An exposed strand edge poses a mixed chemical problem: its backbone needs hydrogen-bond partners, while the nonpolar and charged side chains around it need suitable neighbours of their own. The target here, a bacterial acyl-CoA thioesterase, presents such an edge beside a helix. All structures and binding outcomes below are computed predictions, not laboratory measurements.

Target sequence: MKIFSYTTCIREHHLDGFGHVNNATYLELFEEARWEVITQGGYSWNDVQKERKGPVILELSVQFKKELLVREKIRIETQCVSYERVVAELEQKIFNEANELCTVARFKFALFDMEKRKLLKPTERWLKALGL

Starting minibinder, 71 residues: SENWTGSIKIKVEFEGGELLAKATATATAVRTDGDKTASQTLSKTFPDTPEKFRAAILELFRAFDEFFRPR

Modelled complex:
């Protein structure tokens, strides 16, 4: 299964009033990386809006091992590790400039039909966008 | 003390099969210092639209900022 890499930098606006990257910011960083993956794979934000079918998170876990520092370049690796019927598992890892593992996230998600309000089996297009 | 690690887990449950069904996200944060473990659980019920789902998850994560701060 393909591992995707996304690089960005921690900026001052990522910090809370105490100088730490807050928990919600981690989710936003992971989200940026996931959108890069599926967008480069041919399933963009516009496709989601037009088709009214897009990802929905069913479960997630995040493990914080080492804090991220302001102005530090980070690398986020994303890999879909399984797809069982309607539910996918995706793993994301954040590495700092020293290549230390700082954060591990796992997501269970599915393709959701926003009009019918139900989970969908993956299409070939969706699987290809996830690197499967 | 300086060996603090943390995690947050969220599970989302959908109520019923109705078009107006609600979803409940239950989030548990765990913080470990050596062999000592503390936890906090929060939940939020919201309409099951992608926009409200994203906002609810972000709010739950933000609510744990205080739990993970040193006192």
């Amino acid at each position: 299964m393909k591992i995707f890499s996304y690089t960005t930098c921690i900026r001052e606006h990522h910090l809370d009033g105490f100088g730490h990257v807050n928990n919600a910011t981690y989710l936003e960083l992971f989200e940026e990386a996931r959108w890069e993956v599926i967008t480069q794979g041919g399933y963009s934000w516009n496709d989601v809006q037009k088709e009214r079918k897009g990802p929905v998170i069913l479960e997630l876990s995040v493990q914080f091992k080492k804090e991220l520092l302001v102005r530090e370049k980070i690398r986020i690796e994303t890999q879909c590790v399984s797809y069982e019927r309607v539910v996918a598992e995706l793993e994301q890892k954040i590495f700092n400039e020293a290549n230390e593992l700082c954060t591990v996230a796992r997501f269970k998600f599915a393709l959701f039909d926003m009009e019918k309000r139900k989970l969908l089996k993956p299409t070939e297009r969706w699987l290809k966008a996830l690197g499967l | 003390s300086e060996n603090w690690t943390g995690s947050i887990k969220i599970k989302v449950e959908f109520e019923g099969g109705e078009l107006l069904a609600k979803a409940t996200a239950t989030a548990t944060a765990v913080r470990t210092d050596g062999d000592k473990t503390a936890s906090q659980t929060l939940s939020k019920t919201f309409p099951d639209t992608p926009e409200k789902f994203r906002a609810a998850i972000l709010e739950l994560f933000r609510a744990f900022d205080e739990f993970f701060r040193p006192r």

The binder's first strand pairs with the target's edge, using the backbone of Gly6, Ile8, Ile10 and Val12 to bond to target Phe64, Val62, Leu60 and Leu58, respectively. The binder's helix lies against target Asn23, Ala24, Leu27 and Glu31. Each step makes one or more substitutions in the best design so far, called the parent, and is compared with it.

## Step 1: G6D

What does G6D do to the interaction with the target? Nothing notable; the predicted interaction holds. Asp6 keeps the strand's backbone hydrogen bond to target Phe64 and adds a side chain that rests against that residue. A carboxylate is an indifferent partner for an aromatic ring, which may be why the contact brings no benefit. The parent stays.

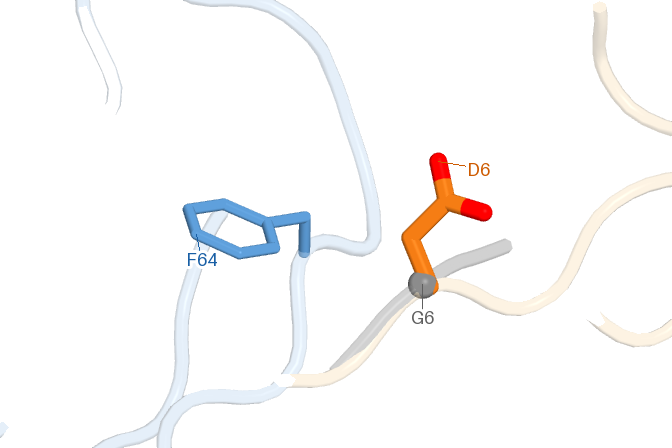
G6D beside target Phe64, with the old side chain in gray, the new one in orange and the target in blue. Here and below, any dashes link polar atoms that lie close in one sampled model; the text counts only contacts that most of the models share.

## Step 2: I8V

Is I8V likely to strengthen binding? No, it is predicted to be neutral. The shorter strand residue still bonds to the backbone of target Val62 but no longer reaches Asn23 and Phe64. Binder Phe53 also leaves target Ile57, while binder Phe14 gains target Val56, Phe112 and Leu119, perhaps offsetting the losses. Ile8 is retained.

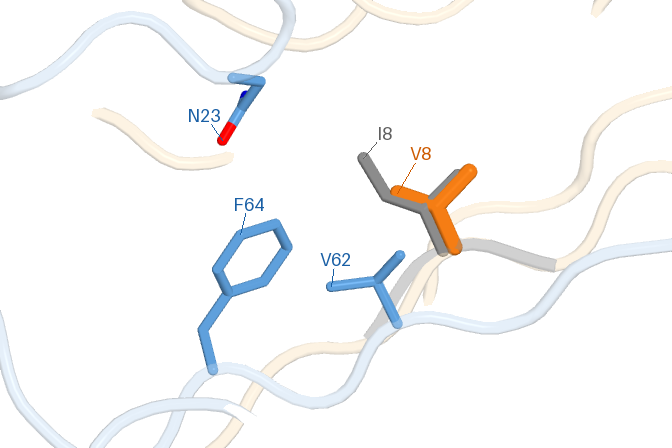
I8V with target Asn23, Val62 and Phe64.

## Step 3: T5V

Which direction does the affinity for the target move with T5V? Nowhere; the computed affinity stays put. Both threonine and valine only graze target Phe64 from this strand position, so trading a hydroxyl for a methyl has little to act on. Binder Pro70 meets target His20, and binder Arg69 loses its salt bridge to target Asp16. The parent is unchanged.

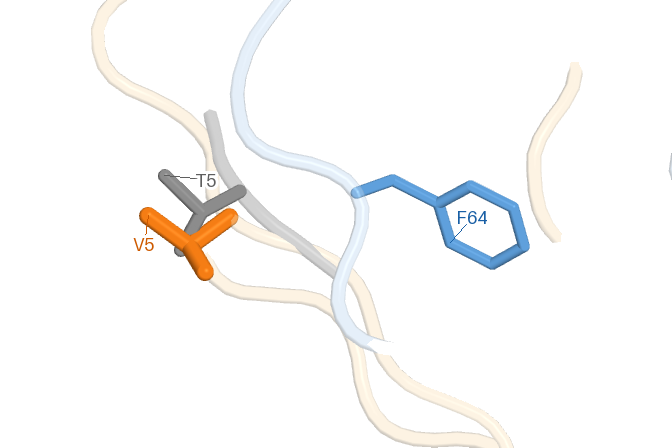
T5V near target Phe64.

## Step 4: F14Y+F61Y

What does F14Y+F61Y do to the interaction? It is predicted to loosen it, and the pair is dropped. In the parent, strand residue Phe14 touches target Leu58, and helix residue Phe61 sits among target Asn23, Leu27, Leu60 and Val62. The variant cannot be placed reliably, so its contacts are unknown. Burying a hydroxyl at position 61 could be costly, but either substitution may be responsible.

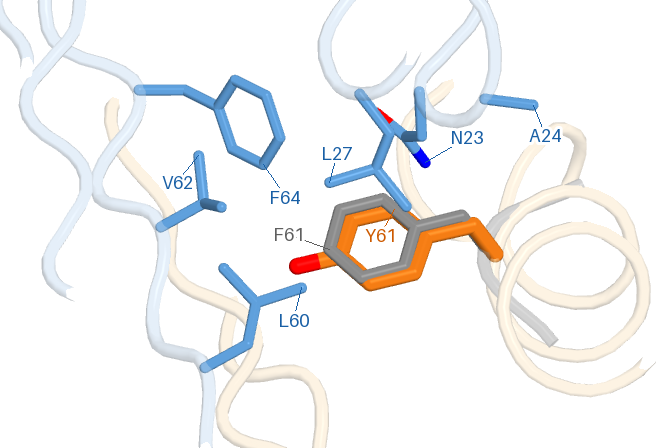
F61Y among target Asn23, Ala24, Leu27, Leu60, Val62 and Phe64.

## Step 5: K9T

Is K9T likely to strengthen binding? No, the expected effect is neutral. Threonine suits a strand and lies against target Ser61 as lysine does, suggesting that this contact needs neither length nor charge. Binder Trp4 also picks up target Phe64, but the parent stands.

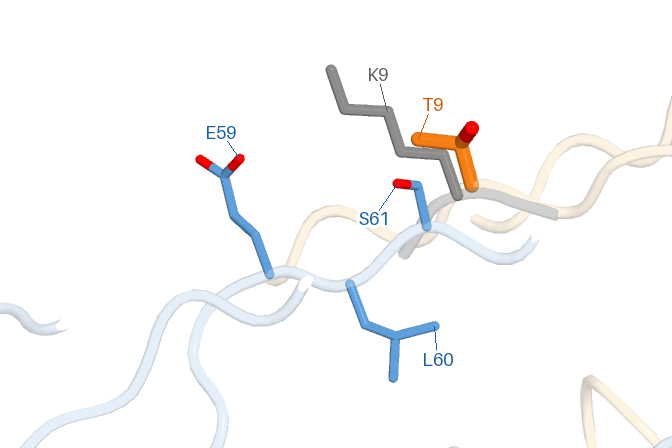
K9T across from target Glu59, Leu60 and Ser61.

## Step 6: L58K

Which way does affinity move with L58K? It stays level in the prediction. On the binder's helix, Leu58 covers target Ala24 and Leu27, whereas lysine leaves them and forms a salt bridge with target Glu28. The charge pair seems to repay the lost nonpolar contact and no more, so leucine remains.

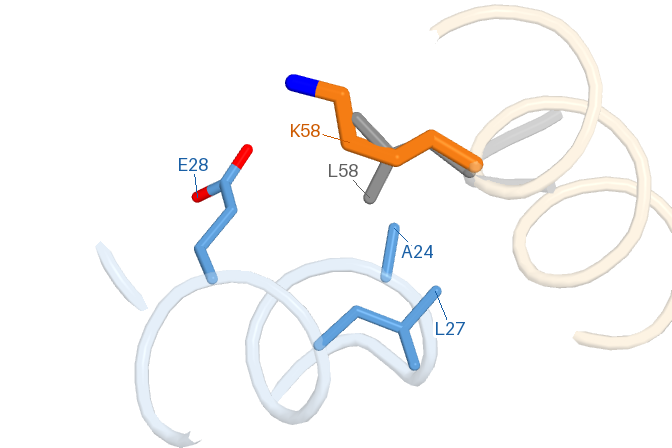
L58K with target Ala24, Leu27 and Glu28.

## Step 7: I8W+L58K

How does I8W+L58K affect the interaction? It loosens the modelled interaction, and the parent is kept. No dependable arrangement of the complex emerges. Since L58K alone is neutral, suspicion falls on tryptophan: binder Ile8 fits against target Asn23 and Phe64, where a bulky indole may lack room without disturbing the paired strands.

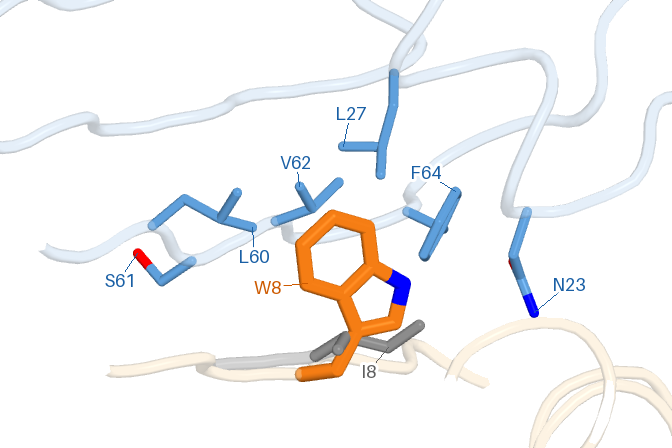
I8W amid target Asn23, Leu27, Leu60, Ser61, Val62 and Phe64.

## Step 8: D65P

Is D65P likely to strengthen binding? No, it is computed to be about neutral. Binder Asp65 hydrogen-bonds to the side chain and backbone of target Asn23, which proline hardly reaches. Binder Arg69 also leaves target Phe18, and binder Glu66 nears the like-charged target Asp16. The contacts do not explain why these changes, and a proline in the helix, are tolerated. Asp65 stays.

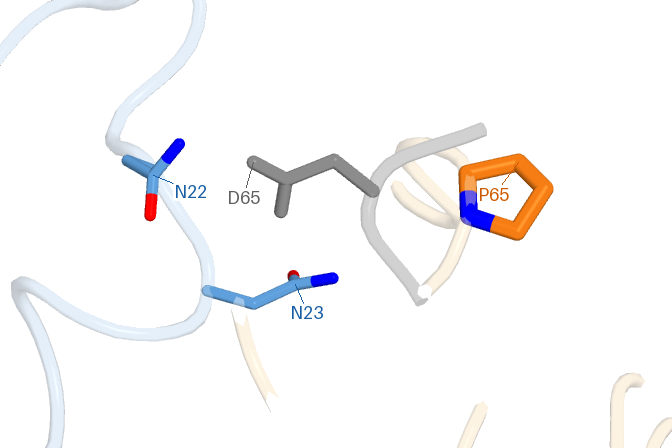
D65P beside target Asn22 and Asn23.

## Step 9: G6L

Where does affinity go with G6L? It is predicted to stay where it is. Leucine preserves the backbone bond to target Phe64 and leans on that residue too. Meanwhile, binder Ser7 and Phe53 lose touch with target Gln63 and Ile57, respectively, possibly cancelling any gain. The parent keeps glycine.

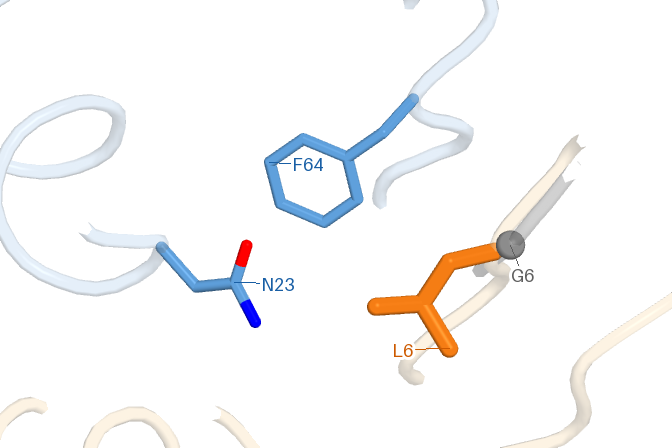
G6L with target Asn23 and Phe64.

## Step 10: D48F

What does D48F do to the interaction? It tightens the predicted interaction greatly, and this variant becomes the parent. In a binder loop, Asp48 makes a salt bridge and a backbone hydrogen bond with target Arg117. Phenylalanine gives up the salt bridge, keeps the backbone bond and lays its ring against target Val56 and Phe112.

Binder Leu20 now also meets target Phe112 and Leu119, and binder Phe68 meets target Phe64. The likely lesson is that shielding this hydrophobic patch from water is worth much more than a charge pair at its edge.

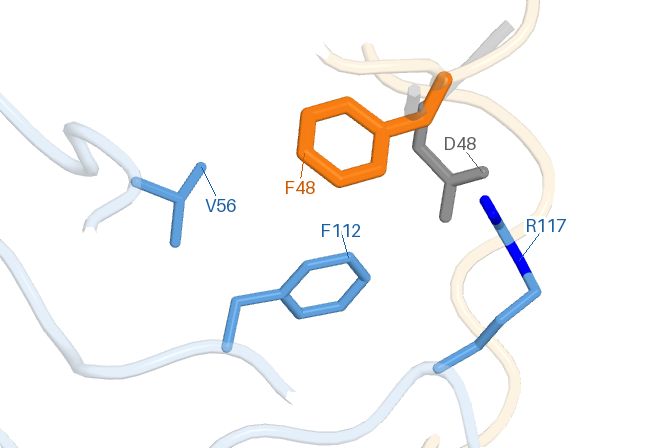
D48F with target Val56, Phe112 and Arg117.

## Step 11: F53Q

Is F53Q likely to strengthen binding? Yes, the prediction is for stronger binding, and Gln53 is carried forward. On the binder's helix, Phe53 simply rests against target Ile57. Glutamine maintains that contact and hydrogen-bonds to the same residue's backbone, plausibly satisfying a polar group that a phenyl ring cannot. The binder's own Ile57 also comes against target Ile57, while binder Lys11 parts from target Glu59.

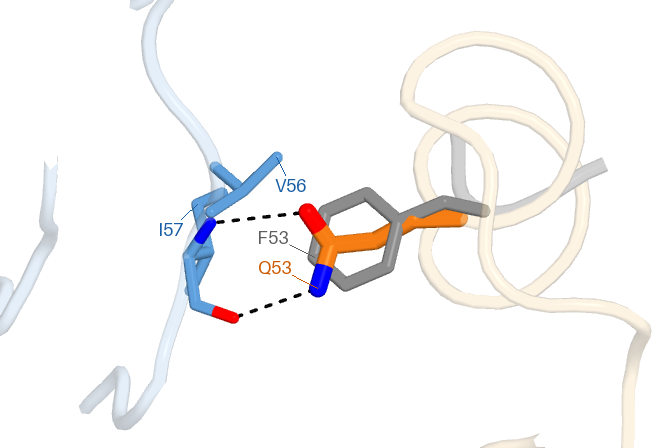
F53Q beside target Val56 and Ile57.

## Step 12: G6Q

Which direction does affinity take with G6Q? Neither; the modelled affinity is about the same. Glutamine retains the backbone bond to target Phe64 and adds side-chain contact there, but binder Trp4 loses its own contact with that residue. One may simply replace the other, and the substitution is not adopted.

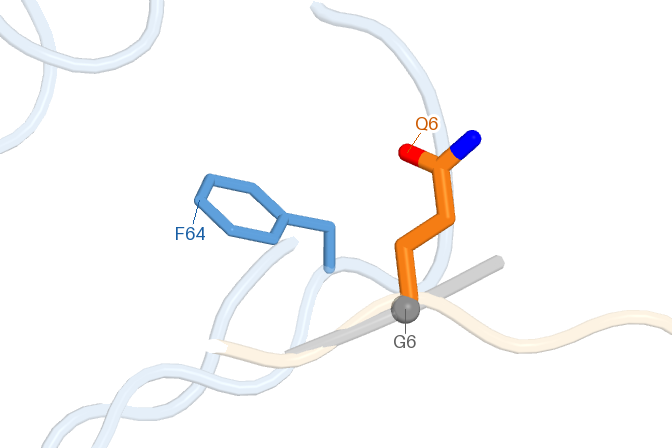
G6Q next to target Phe64.

## Step 13: E18D

What does E18D do to the interaction? Very little; it is expected to hold. This binder loop residue only brushes target Arg117 as either glutamate or aspartate. Shortening a peripheral side chain while preserving its charge leaves the contacts as they are, and the parent stays.

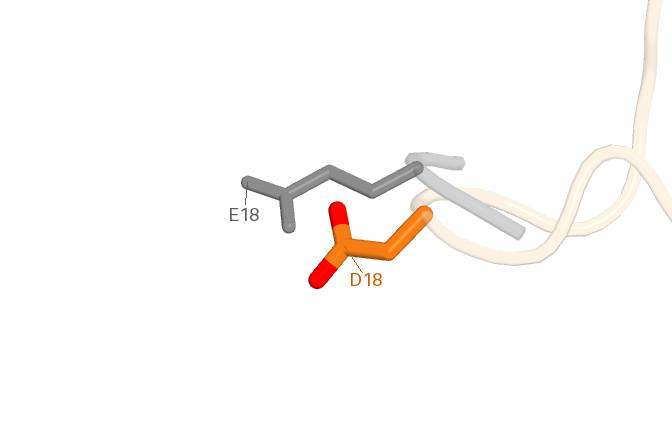
E18D, with no target residue close enough to be drawn.

## Step 14: G6A

Is G6A likely to strengthen binding? No, it is predicted to weaken it, so Gly6 remains. The backbone of binder residue 6 now bonds to target Val62 in place of Phe64, suggesting that the strand has slipped in register, and binder Phe68 loses target Phe64. Simple crowding is an unlikely cause, because the larger aspartate, leucine and glutamine are all tolerated here. The contacts do not reveal why alanine differs.

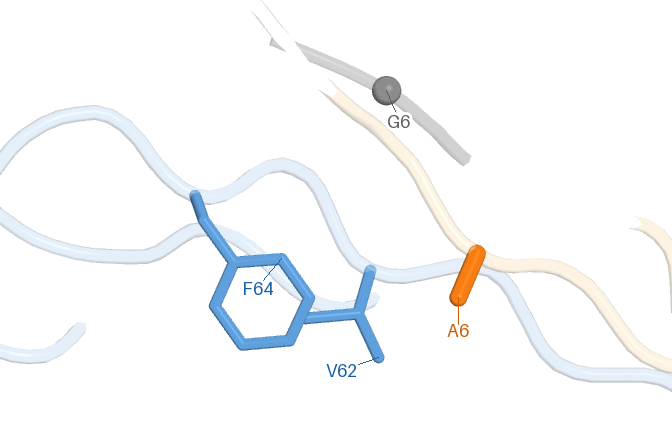
G6A with target Val62 and Phe64, the old binder overlaid on the new pose.

## Step 15: W4Y

Which way does affinity move with W4Y? The computed affinity holds steady. Trp4, early in the binder's first strand, lies against target Phe64, whereas tyrosine only skims target Lys65 and Glu67. The tryptophan contact therefore seems dispensable, though the parent retains it.

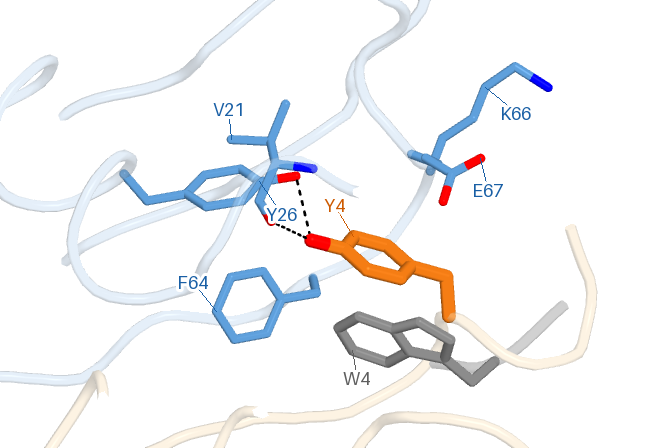
W4Y with target Val21, Tyr26, Phe64, Lys66 and Glu67.

## Step 16: I10V+D65N

How does I10V+D65N affect the interaction? The prediction shows no notable change. On the strand, Val10 preserves isoleucine's backbone bond and side-chain contact with target Leu60. On the helix, Asn65 keeps the hydrogen bonds to target Asn23, extends bonding to Asn22 and nestles against both. Binder Ile57 also reaches target Leu60. Added contacts need not mean added stability, and the pair is set aside.

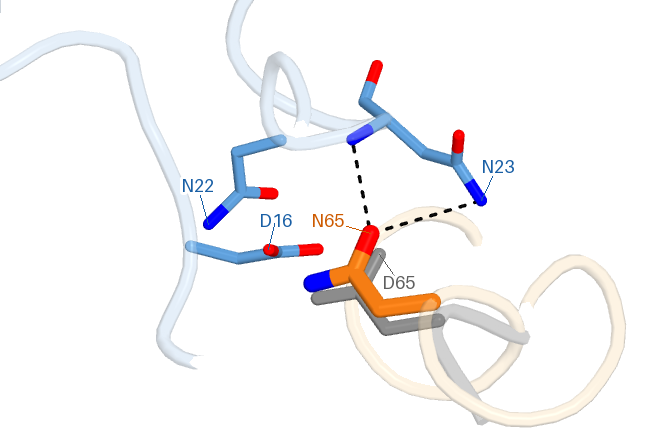
D65N with target Asp16, Asn22 and Asn23.

## Step 17: I10V+F68L

Is I10V+F68L likely to strengthen binding? Yes, modelled binding improves, and both substitutions enter the parent. Val10 again holds target Leu60 as isoleucine does. Helix residue Phe68 presses on target Phe64, while the smaller leucine makes only glancing contact with it and Asn23. Binder Lys11 regains target Glu59, and binder Pro70 meets target His20 and Glu67.

Less bulk may let the end of the helix settle closer. The neutral result of I10V+D65N hints at a role for Leu68, but neither substitution is tested alone, so the credit belongs to the pair.

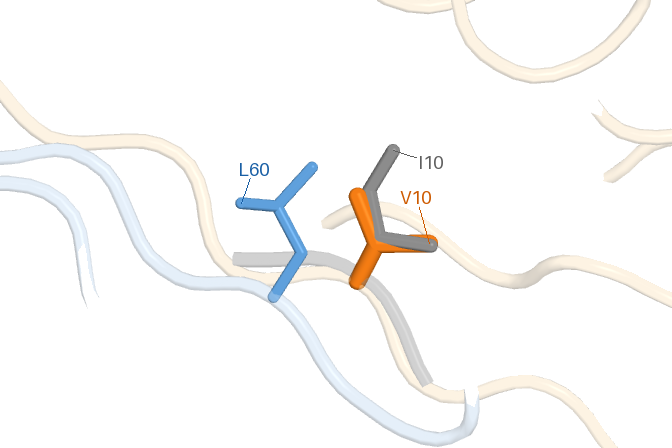
I10V against target Leu60.

## Step 18: L58K

Where does affinity go with L58K in this parent? Again, it is predicted to stay put. Lysine exchanges leucine's contacts with target Ala24 and Leu27 for close contact and a salt bridge with Glu28, while binder Lys11 loses target Glu59. The trade looks even in this background too, and Leu58 is kept.

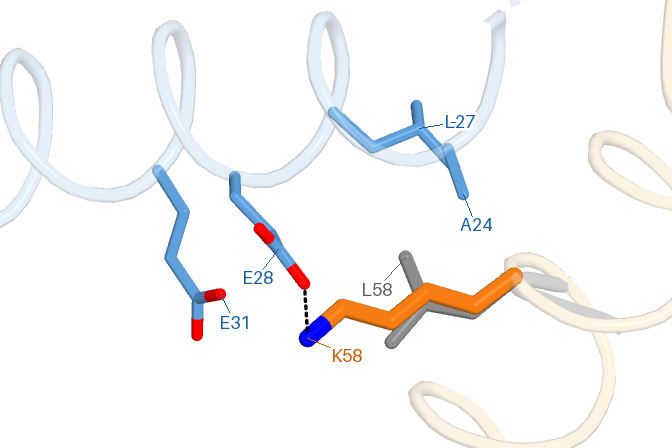
L58K with target Ala24, Leu27, Glu28 and Glu31.

## What this target wants

The best design carries I10V+D48F+F53Q+F68L. It is predicted to bind far better than the start, and its interface is modelled with confidence.

Final sequence: SENWTGSIKVKVEFEGGELLAKATATATAVRTDGDKTASQTLSKTFPFTPEKQRAAILELFRAFDEFLRPR

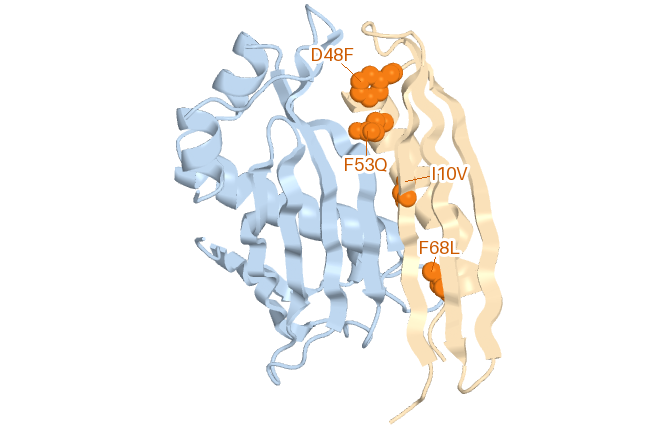
The whole final complex, with the target in pale blue, the binder in pale orange and the side chains that differ from the start as orange spheres.

The predictions favor a binder strand paired in register with the target's edge through positions 6, 8, 10 and 12, with modest, branched nonpolar side chains at 8 and 10. Their strongest preference is for phenylalanine over aspartate at binder position 48, covering target Val56 and Phe112 with binder Leu20 nearby. They also favor glutamine at binder position 53, bonding to the backbone of target Ile57, and the smaller binder residues Val10 and Leu68 together. Binder Phe61 fills the space between the target's helix and strand, while binder Arg54 and Arg69 pair with target Glu31 and Asp16.

Binder positions 4, 5, 9, 18, 58 and 65 tolerate the replacements tried without predicted gain. The predictions argue against alanine at 6, against tyrosine at 14 and 61 together, and probably against tryptophan at 8. Overall, they favor covering the target's hydrophobic patch and satisfying its exposed backbone while leaving the strand pairing undisturbed.